Substitutions in a minibinder against dihydrofolate reductase

The target is dihydrofolate reductase from Alphaproteobacteria.

Target sequence: MLTLIVARAQNGAIGRGNTIPWSAPEDLAFFQRETLGGALIMGRNTWESLPKRPLPRRLNIVVTSRPLHEEGALVASLTTARDMAEAAGYARVYAIGGAGIYGAFLPQADRLLITEVDLTIADANTFFPPVALETWRKTAQIELRSAAPSCRLCEYLRK

Starting binder sequence: QKKVNFKKFNSDFFGFWWYYDKKNDRYYFFKKSEDLFYEFDFDADDDDEAIEVLTEEEFLRRQ

All structures and effects on binding described here come from computation rather than experiment.

Binder loop residue Ala44 makes a backbone hydrogen bond to target Gln32. What does Ala44Gly do to the starting design?

Result: Predicted affinity falls sharply, and the mutant has no reliable bound position. Glycine can make the same backbone bond, so the cost may lie in a more flexible loop. The starting sequence remains the working design.

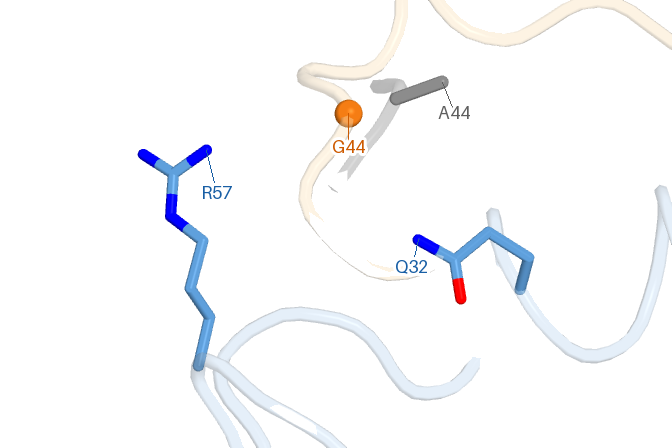
Ala44Gly near target Gln32 and Arg57, with the old side chain gray, the new one orange and target residues blue. The close-ups each come from a single predicted structure, whose polar contacts are dashed; only those that persist from model to model count as bonds in the text.

Binder Phe40, on the third strand, lies against target Leu28 and Gln32, while Ala44 bonds to that same glutamine. How do Phe40Asn and Ala44Met fare together?

Result: The mutant ranks far worse, and the model cannot place it with confidence. Asparagine may cover the target leucine poorly, or methionine may crowd the loop; their effects cannot be separated.

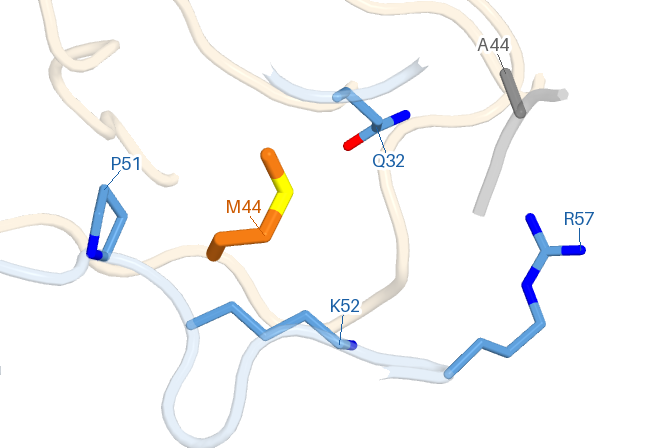
Ala44Met, laid onto the earlier design's pose, near target Gln32, Pro51, Lys52 and Arg57.

On the binder's second strand, Lys31 bonds to the backbone of target Ser23 and sits near the like-charged Arg145. What if Lys31Ser is combined with Ala44Gly, at the bond to target Gln32?

Result: The modelled interaction gets weaker. Ser31 only grazes target Ser23 and Pro25, while Gly44 keeps the backbone bond. The loss is smaller than with Ala44Gly alone, perhaps because serine relieves repulsion from target Arg145.

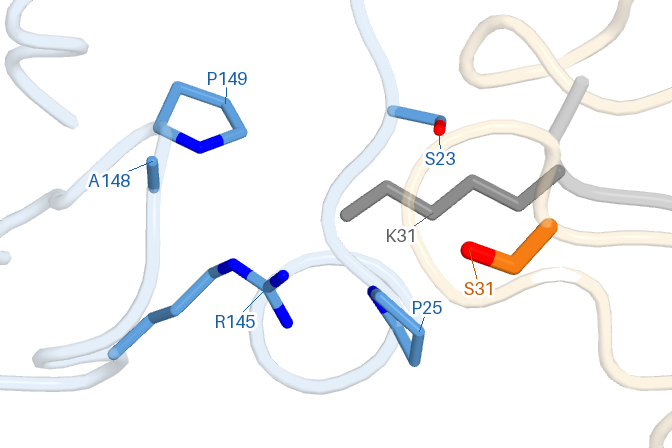
Lys31Ser with target Ser23, Pro25 and Arg145.

Binder loop residue Phe14 rests on target Leu28 and Phe31, and Ala44 bonds to target Gln32. What follows from Phe14Leu with Ala44Trp?

Result: By the model, binding is much less likely, and no dependable pose emerges. Leucine may fill the hydrophobic site less well than a ring, and tryptophan may be too large for its loop, but neither is tested alone.

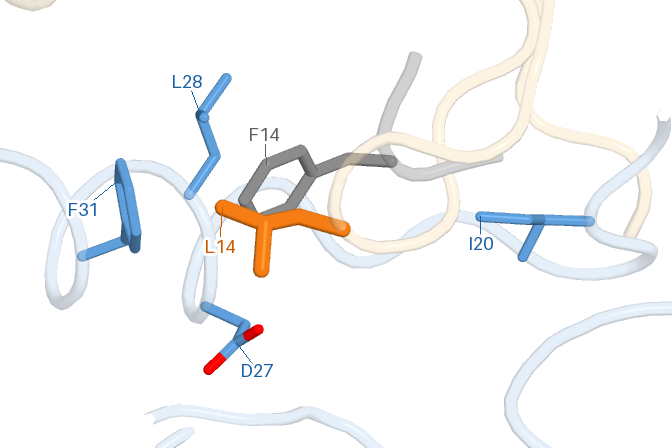
Phe14Leu among target Ile20, Asp27, Leu28 and Phe31.

From a binder loop, Phe16 spreads across target Ser23, Ala24, Pro25 and Leu28. How does Phe16Ile compare?

Result: It ranks worse. Ile16 retains only the contact with target Ser23, and binder Asp12 loses its hold on target Thr19 and Ile20. A short, branched side chain apparently cannot span the surface that the flat ring covers, even though both are hydrophobic.

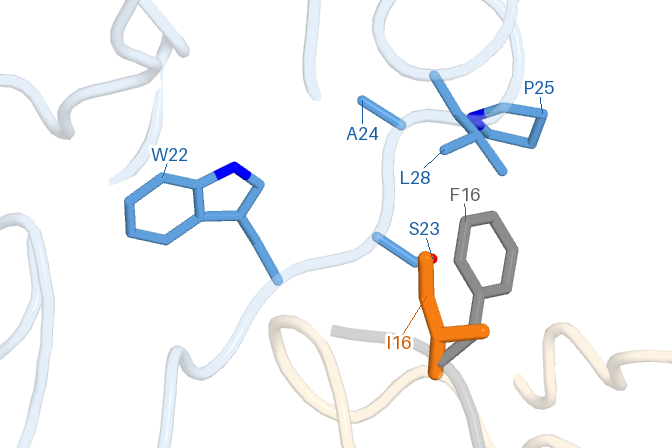
Phe16Ile beside target Ser23, Ala24, Pro25 and Leu28.

Binder loop residue Asp43 touches target Pro56 and makes a backbone hydrogen bond to Arg57. What is the effect of Asp43Tyr?

Result: Predicted affinity falls. Tyr43 keeps both interactions and also reaches target Lys52, but binder Phe13 comes off target Leu28, and binder Phe29 off target Pro51. The added surface may not repay the loss of a negative charge beside the target's lysine and arginine.

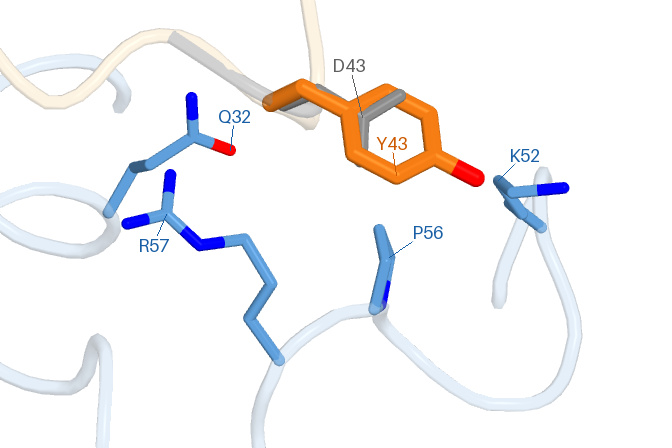
Asp43Tyr near target Lys52, Pro56 and Arg57.

Binder loop residue Phe13 contacts target Leu28, Leu50 and Pro51, while its neighbour Phe14 meets target Leu28 and Phe31. What happens with Phe13Val and Phe14Leu?

Result: The mutant is far inferior by the score, and its placement is uncertain. Shrinking both rings at once probably leaves this hydrophobic region underfilled.

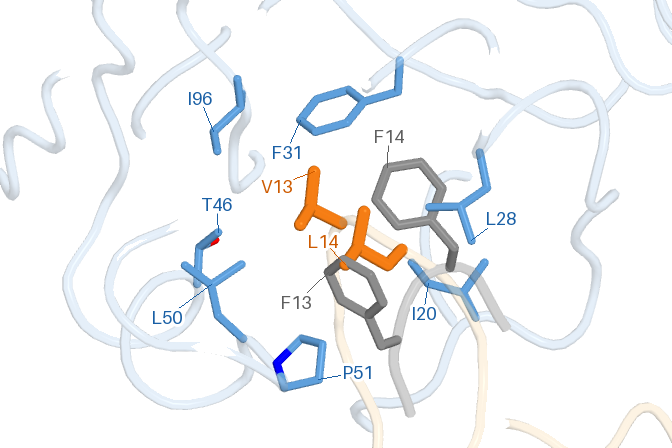
Phe13Val and Phe14Leu among target Ile20, Leu28, Phe31, Leu50 and Pro51.

Binder Phe16 covers target Ser23 through Pro25 and Leu28. In another binder loop, Phe42 sits against target Pro51, Lys52, Leu55 and Pro56. How does Phe16Leu with Phe42Gln rank?

Result: It ranks far worse, with no trustworthy pose to inspect. Both sites lose an aromatic ring, and polar glutamine seems a poor partner for prolines and leucine, though either substitution could be responsible.

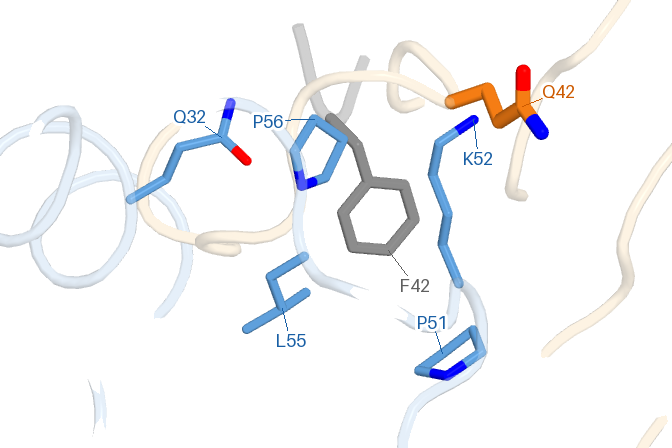
Phe42Gln, overlaid on the earlier design's pose, with target Pro51, Lys52, Leu55 and Pro56.

Binder loop residue Asp12 touches target Thr19 and bonds to the backbone of Ile20. What if Asp12Glu accompanies Phe42Lys, which replaces the ring lying against target Pro51, Lys52, Leu55 and Pro56?

Result: The modelled interaction gets much weaker, and the binder finds no clear position. Lysine would bring a positive charge to a largely nonpolar patch beside target Lys52, while the longer glutamate might disturb the hydrogen bond.

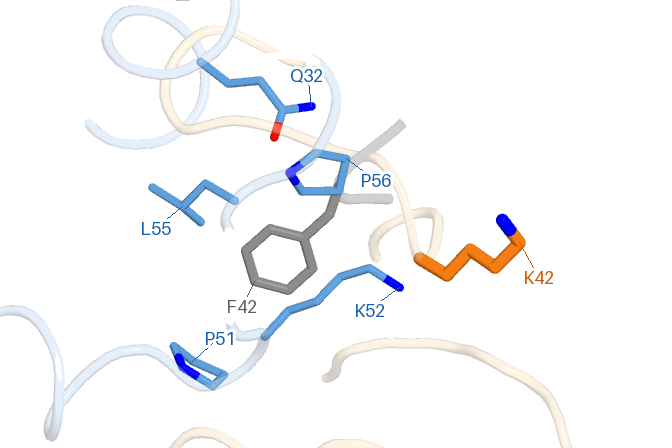
Phe42Lys, placed on the earlier design's pose, with target Pro51, Lys52, Leu55 and Pro56.

Tyr27, on the binder's second strand, leans on target Pro51 and Lys52. Binder loop residue Asp47 touches target Ala29 and forms a salt bridge with Arg33. What do Tyr27His and Asp47Leu do?

Result: Predicted affinity falls steeply, leaving no convincing bound arrangement. Leucine cannot form the salt bridge and histidine offers a smaller, more polar ring, so both may contribute.

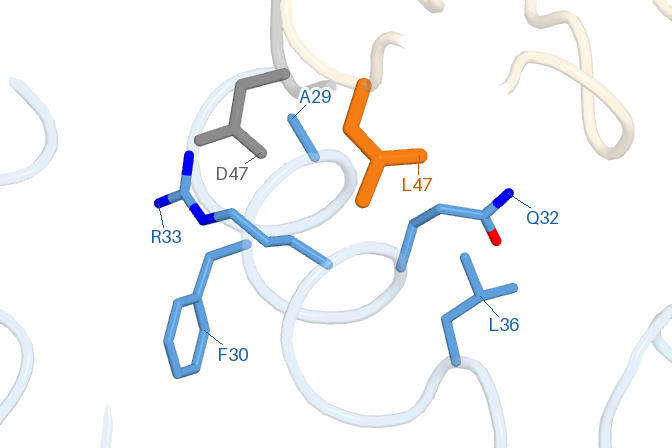
Asp47Leu near target Ala29, Gln32, Arg33 and Leu36.

Binder Phe29, also on the second strand, contacts target Leu28 and Pro51. How does Phe29Arg fare?

Result: This mutant is far less likely to bind, by the model, which gives it no reliable pose. A plausible reason is the cost of taking a charged group out of water and setting it between nonpolar side chains.

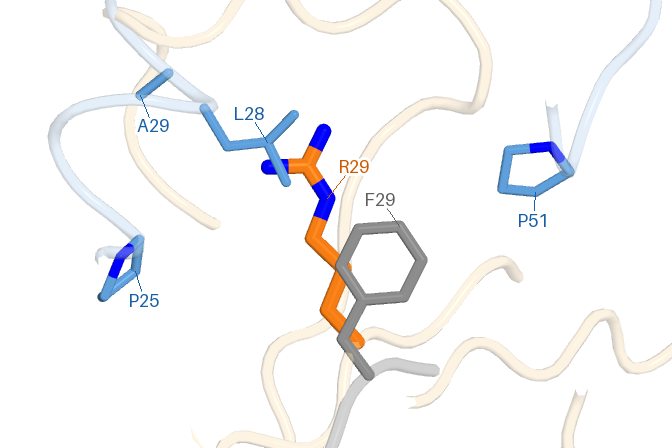
Phe29Arg, laid onto the earlier design's pose, among target Pro25, Leu28, Ala29 and Pro51.

In a binder loop, Ser33 has no lasting contact with the target, and Glu34 forms a salt bridge with target Arg145. What comes of Ser33Asp with Glu34Asp?

Result: The mutant ranks better and becomes the working design, carrying both substitutions forward. Asp34 keeps the salt bridge, and Asp33 just brushes target Pro149. Extra negative charge near target Arg145 may help, but the contacts change little and neither substitution can be credited alone.

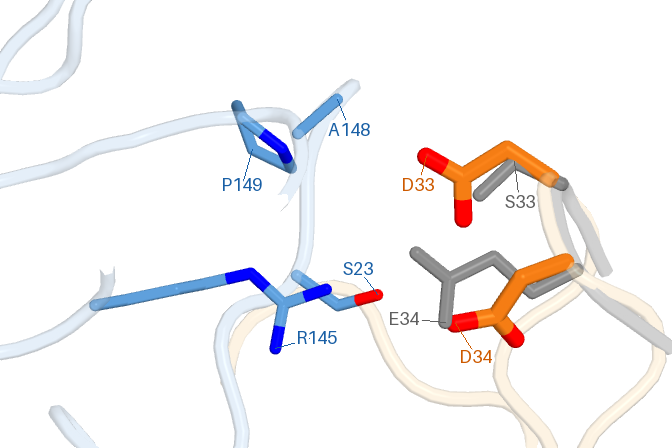
Ser33Asp and Glu34Asp with target Ser23, Arg145 and Pro149.

Binder Phe13 lies on target Leu28, Leu50 and Pro51, and Ala44 bonds to target Gln32. How do Phe13Trp and Ala44Gly affect the new working design?

Result: The modelled interaction weakens greatly, and the pose becomes uncertain. This resembles Ala44Gly alone, so the glycine may be enough to explain it, although tryptophan could add to the loss.

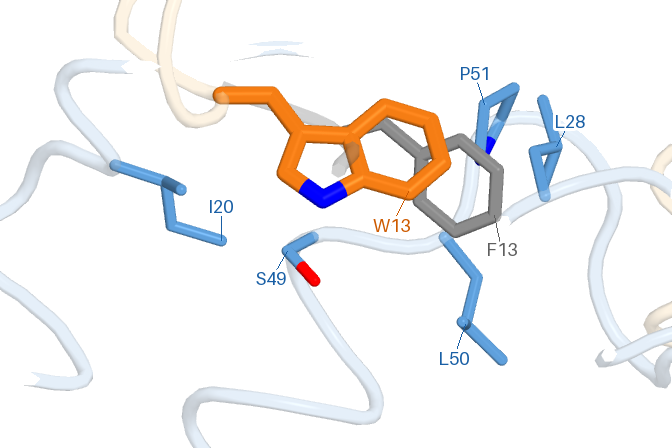
Phe13Trp, overlaid on the earlier design's pose, near target Leu28, Leu50 and Pro51.

Binder Phe14 meets target Leu28 and Phe31, while Phe42 covers target Pro51, Lys52, Leu55 and Pro56. What is the outcome of Phe14Leu with Phe42Trp?

Result: By the score, the mutant is far inferior. Trp42 keeps the old partners and adds target Leu28 and a backbone bond to Arg57, although binder Asp43 leaves target Pro56. Leu14 merely skims target Ile20, Trp22, Ser23 and Leu28 and no longer reaches Phe31. Every mutant containing Phe14Leu ranks far worse, which casts suspicion on it without isolating it.

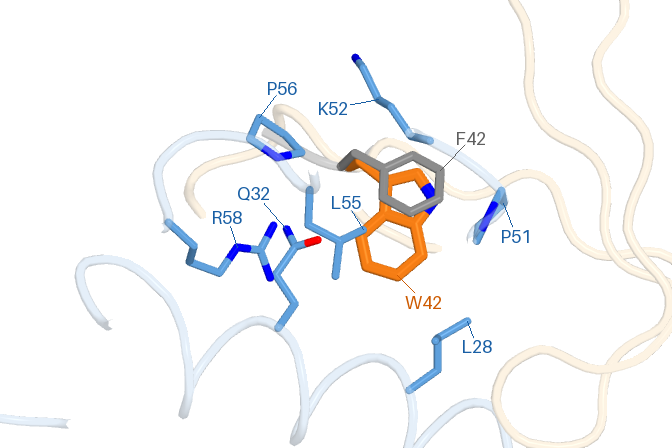
Phe42Trp with target Leu28, Pro51, Lys52, Leu55 and Pro56.

In the working design, Asp43 forms a salt bridge with target Lys52, touches Pro56 and makes a backbone bond to Arg57. What does Asp43Glu do?

Result: Predicted affinity rises, and Glu43 joins the working design. It gives up the salt bridge, keeps the other interactions and now rests against target Arg57. Elsewhere, binder Ser11 bonds to the backbone of target Ser49, and binder Phe14 and Trp18 gain target Asp27 and Leu28 respectively, while binder Asp12 loses its contacts. Unlike tyrosine, glutamate adds reach while staying negative, which probably suits this basic patch.

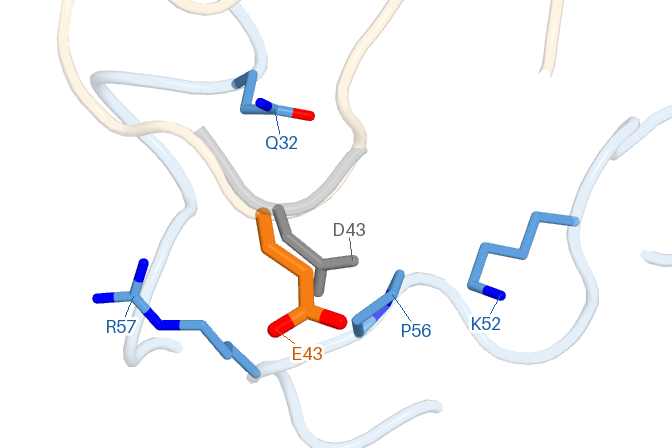
Asp43Glu near target Lys52, Pro56 and Arg57.

Binder Phe13 now touches target Leu50 and Pro51. How does Phe13Trp fare by itself?

Result: It ranks worse. Trp13 adds target Leu28 and Leu55, and binder Asp12 regains its contacts. However, the hydrogen bonds from binder Ser11 to target Ser49 and from binder Tyr27 to target Lys52 disappear, and binder Trp18 leaves target Leu28. The larger ring may gain its contacts at its neighbours' expense.

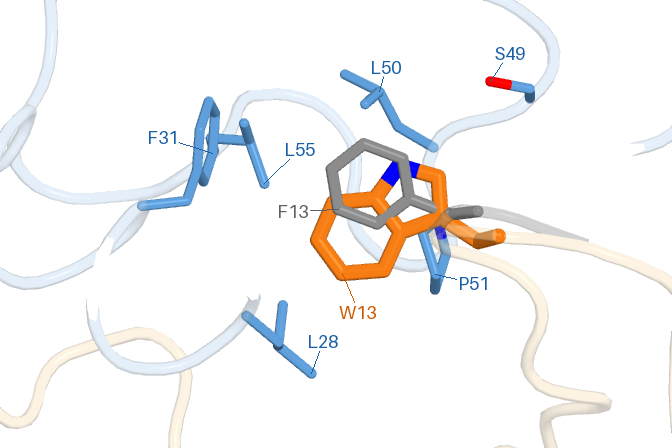
Phe13Trp among target Leu28, Ser49, Leu50, Pro51 and Leu55.

Tyr38, on the binder's third strand, rests on target Pro25. What happens with Tyr38Trp?

Result: Predicted affinity falls a long way. Trp38 still meets the proline, but the binder shifts. Some new contacts form, while binder Ser11, Phe13 and Phe14 lose target Ser49, Leu50 and Asp27 respectively. The bulkier ring seems to fit only by moving the rest of the interface.

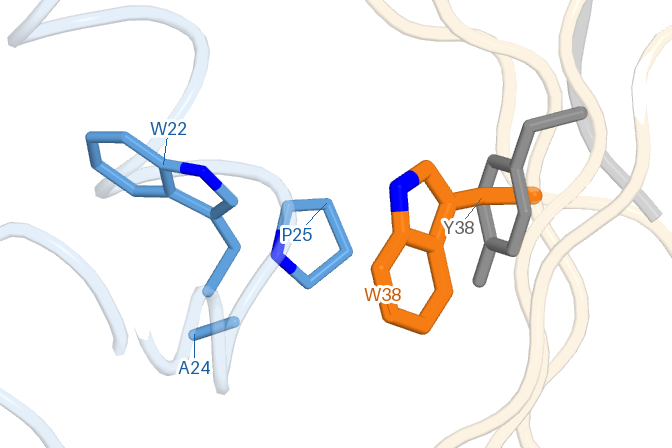
Tyr38Trp beside target Trp22, Ala24 and Pro25.

Binder Phe13 contacts target Leu50 and Pro51. Binder Lys31 touches target Ser23 and Pro25, bonds to the Ser23 backbone and lies near Arg145. How does Phe13Trp with Lys31Ser compare?

Result: The mutant ranks about the same, and the working design is unchanged. Trp13 adds target Leu28, Phe31 and Leu55, and binder Ser31 and Asp33 both hydrogen-bond to target Ser23, though binder Tyr27 loses its bond to target Lys52. Since Phe13Trp alone ranks worse, serine appears to compensate, perhaps through these new bonds and reduced repulsion from target Arg145.

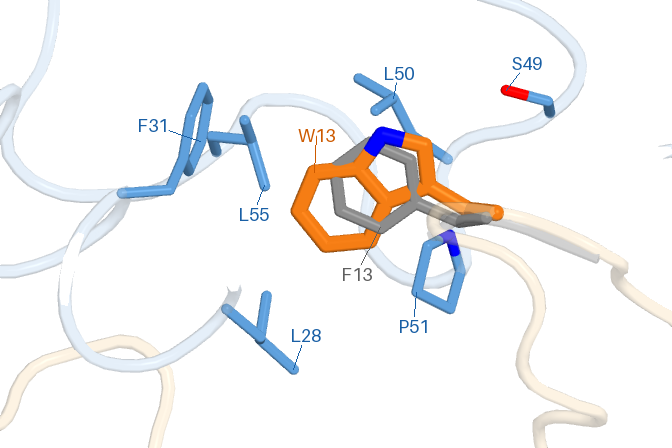
Phe13Trp with target Leu28, Phe31, Leu50, Pro51 and Leu55.

The best design overall carries Ser33Asp, Glu34Asp and Asp43Glu. It ranks far better than the start, and its interface is predicted with confidence.

Final binder sequence: QKKVNFKKFNSDFFGFWWYYDKKNDRYYFFKKDDDLFYEFDFEADDDDEAIEVLTEEEFLRRQ

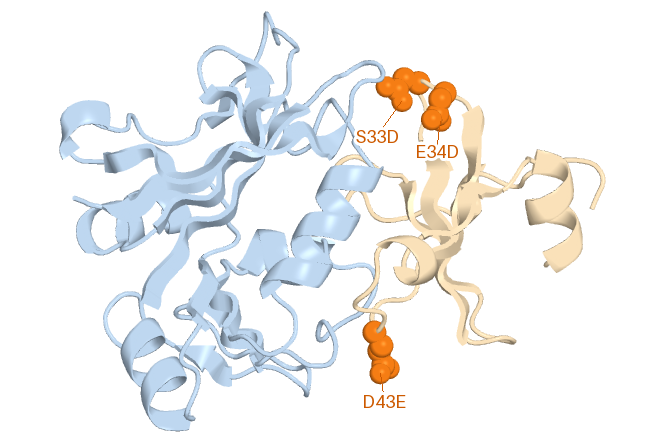
The whole final complex, with the target pale blue, the binder pale orange and side chains that differ from the start as orange spheres.

Against this target, the predictions favor a binder that lays aromatic rings over the hydrophobic surface formed by target Pro25, Leu28, Phe31, Leu50, Pro51, Leu55 and Pro56. Single substitutions support keeping binder Phe13, Phe16, Phe29 and Tyr38, while support for Phe14, Tyr27, Phe40 and Phe42 comes only from paired ones. Around these rings, the model prefers acidic binder residues near the target's positive charges: Glu43 by target Arg57, the Asp33 and Asp34 pair toward target Arg145 and, less certainly, Asp47 at target Arg33. Alanine is the favored residue among those tried at binder position 44, where the backbone bonds to target Gln32.

The predictions argue against replacing the rings with smaller, polar or charged side chains, against glycine at binder position 44, and against simply enlarging position 13 or 38 to tryptophan. A side chain that touches more of the target can still lower predicted affinity, so each substitution is best judged together with what happens to the rest of the interface.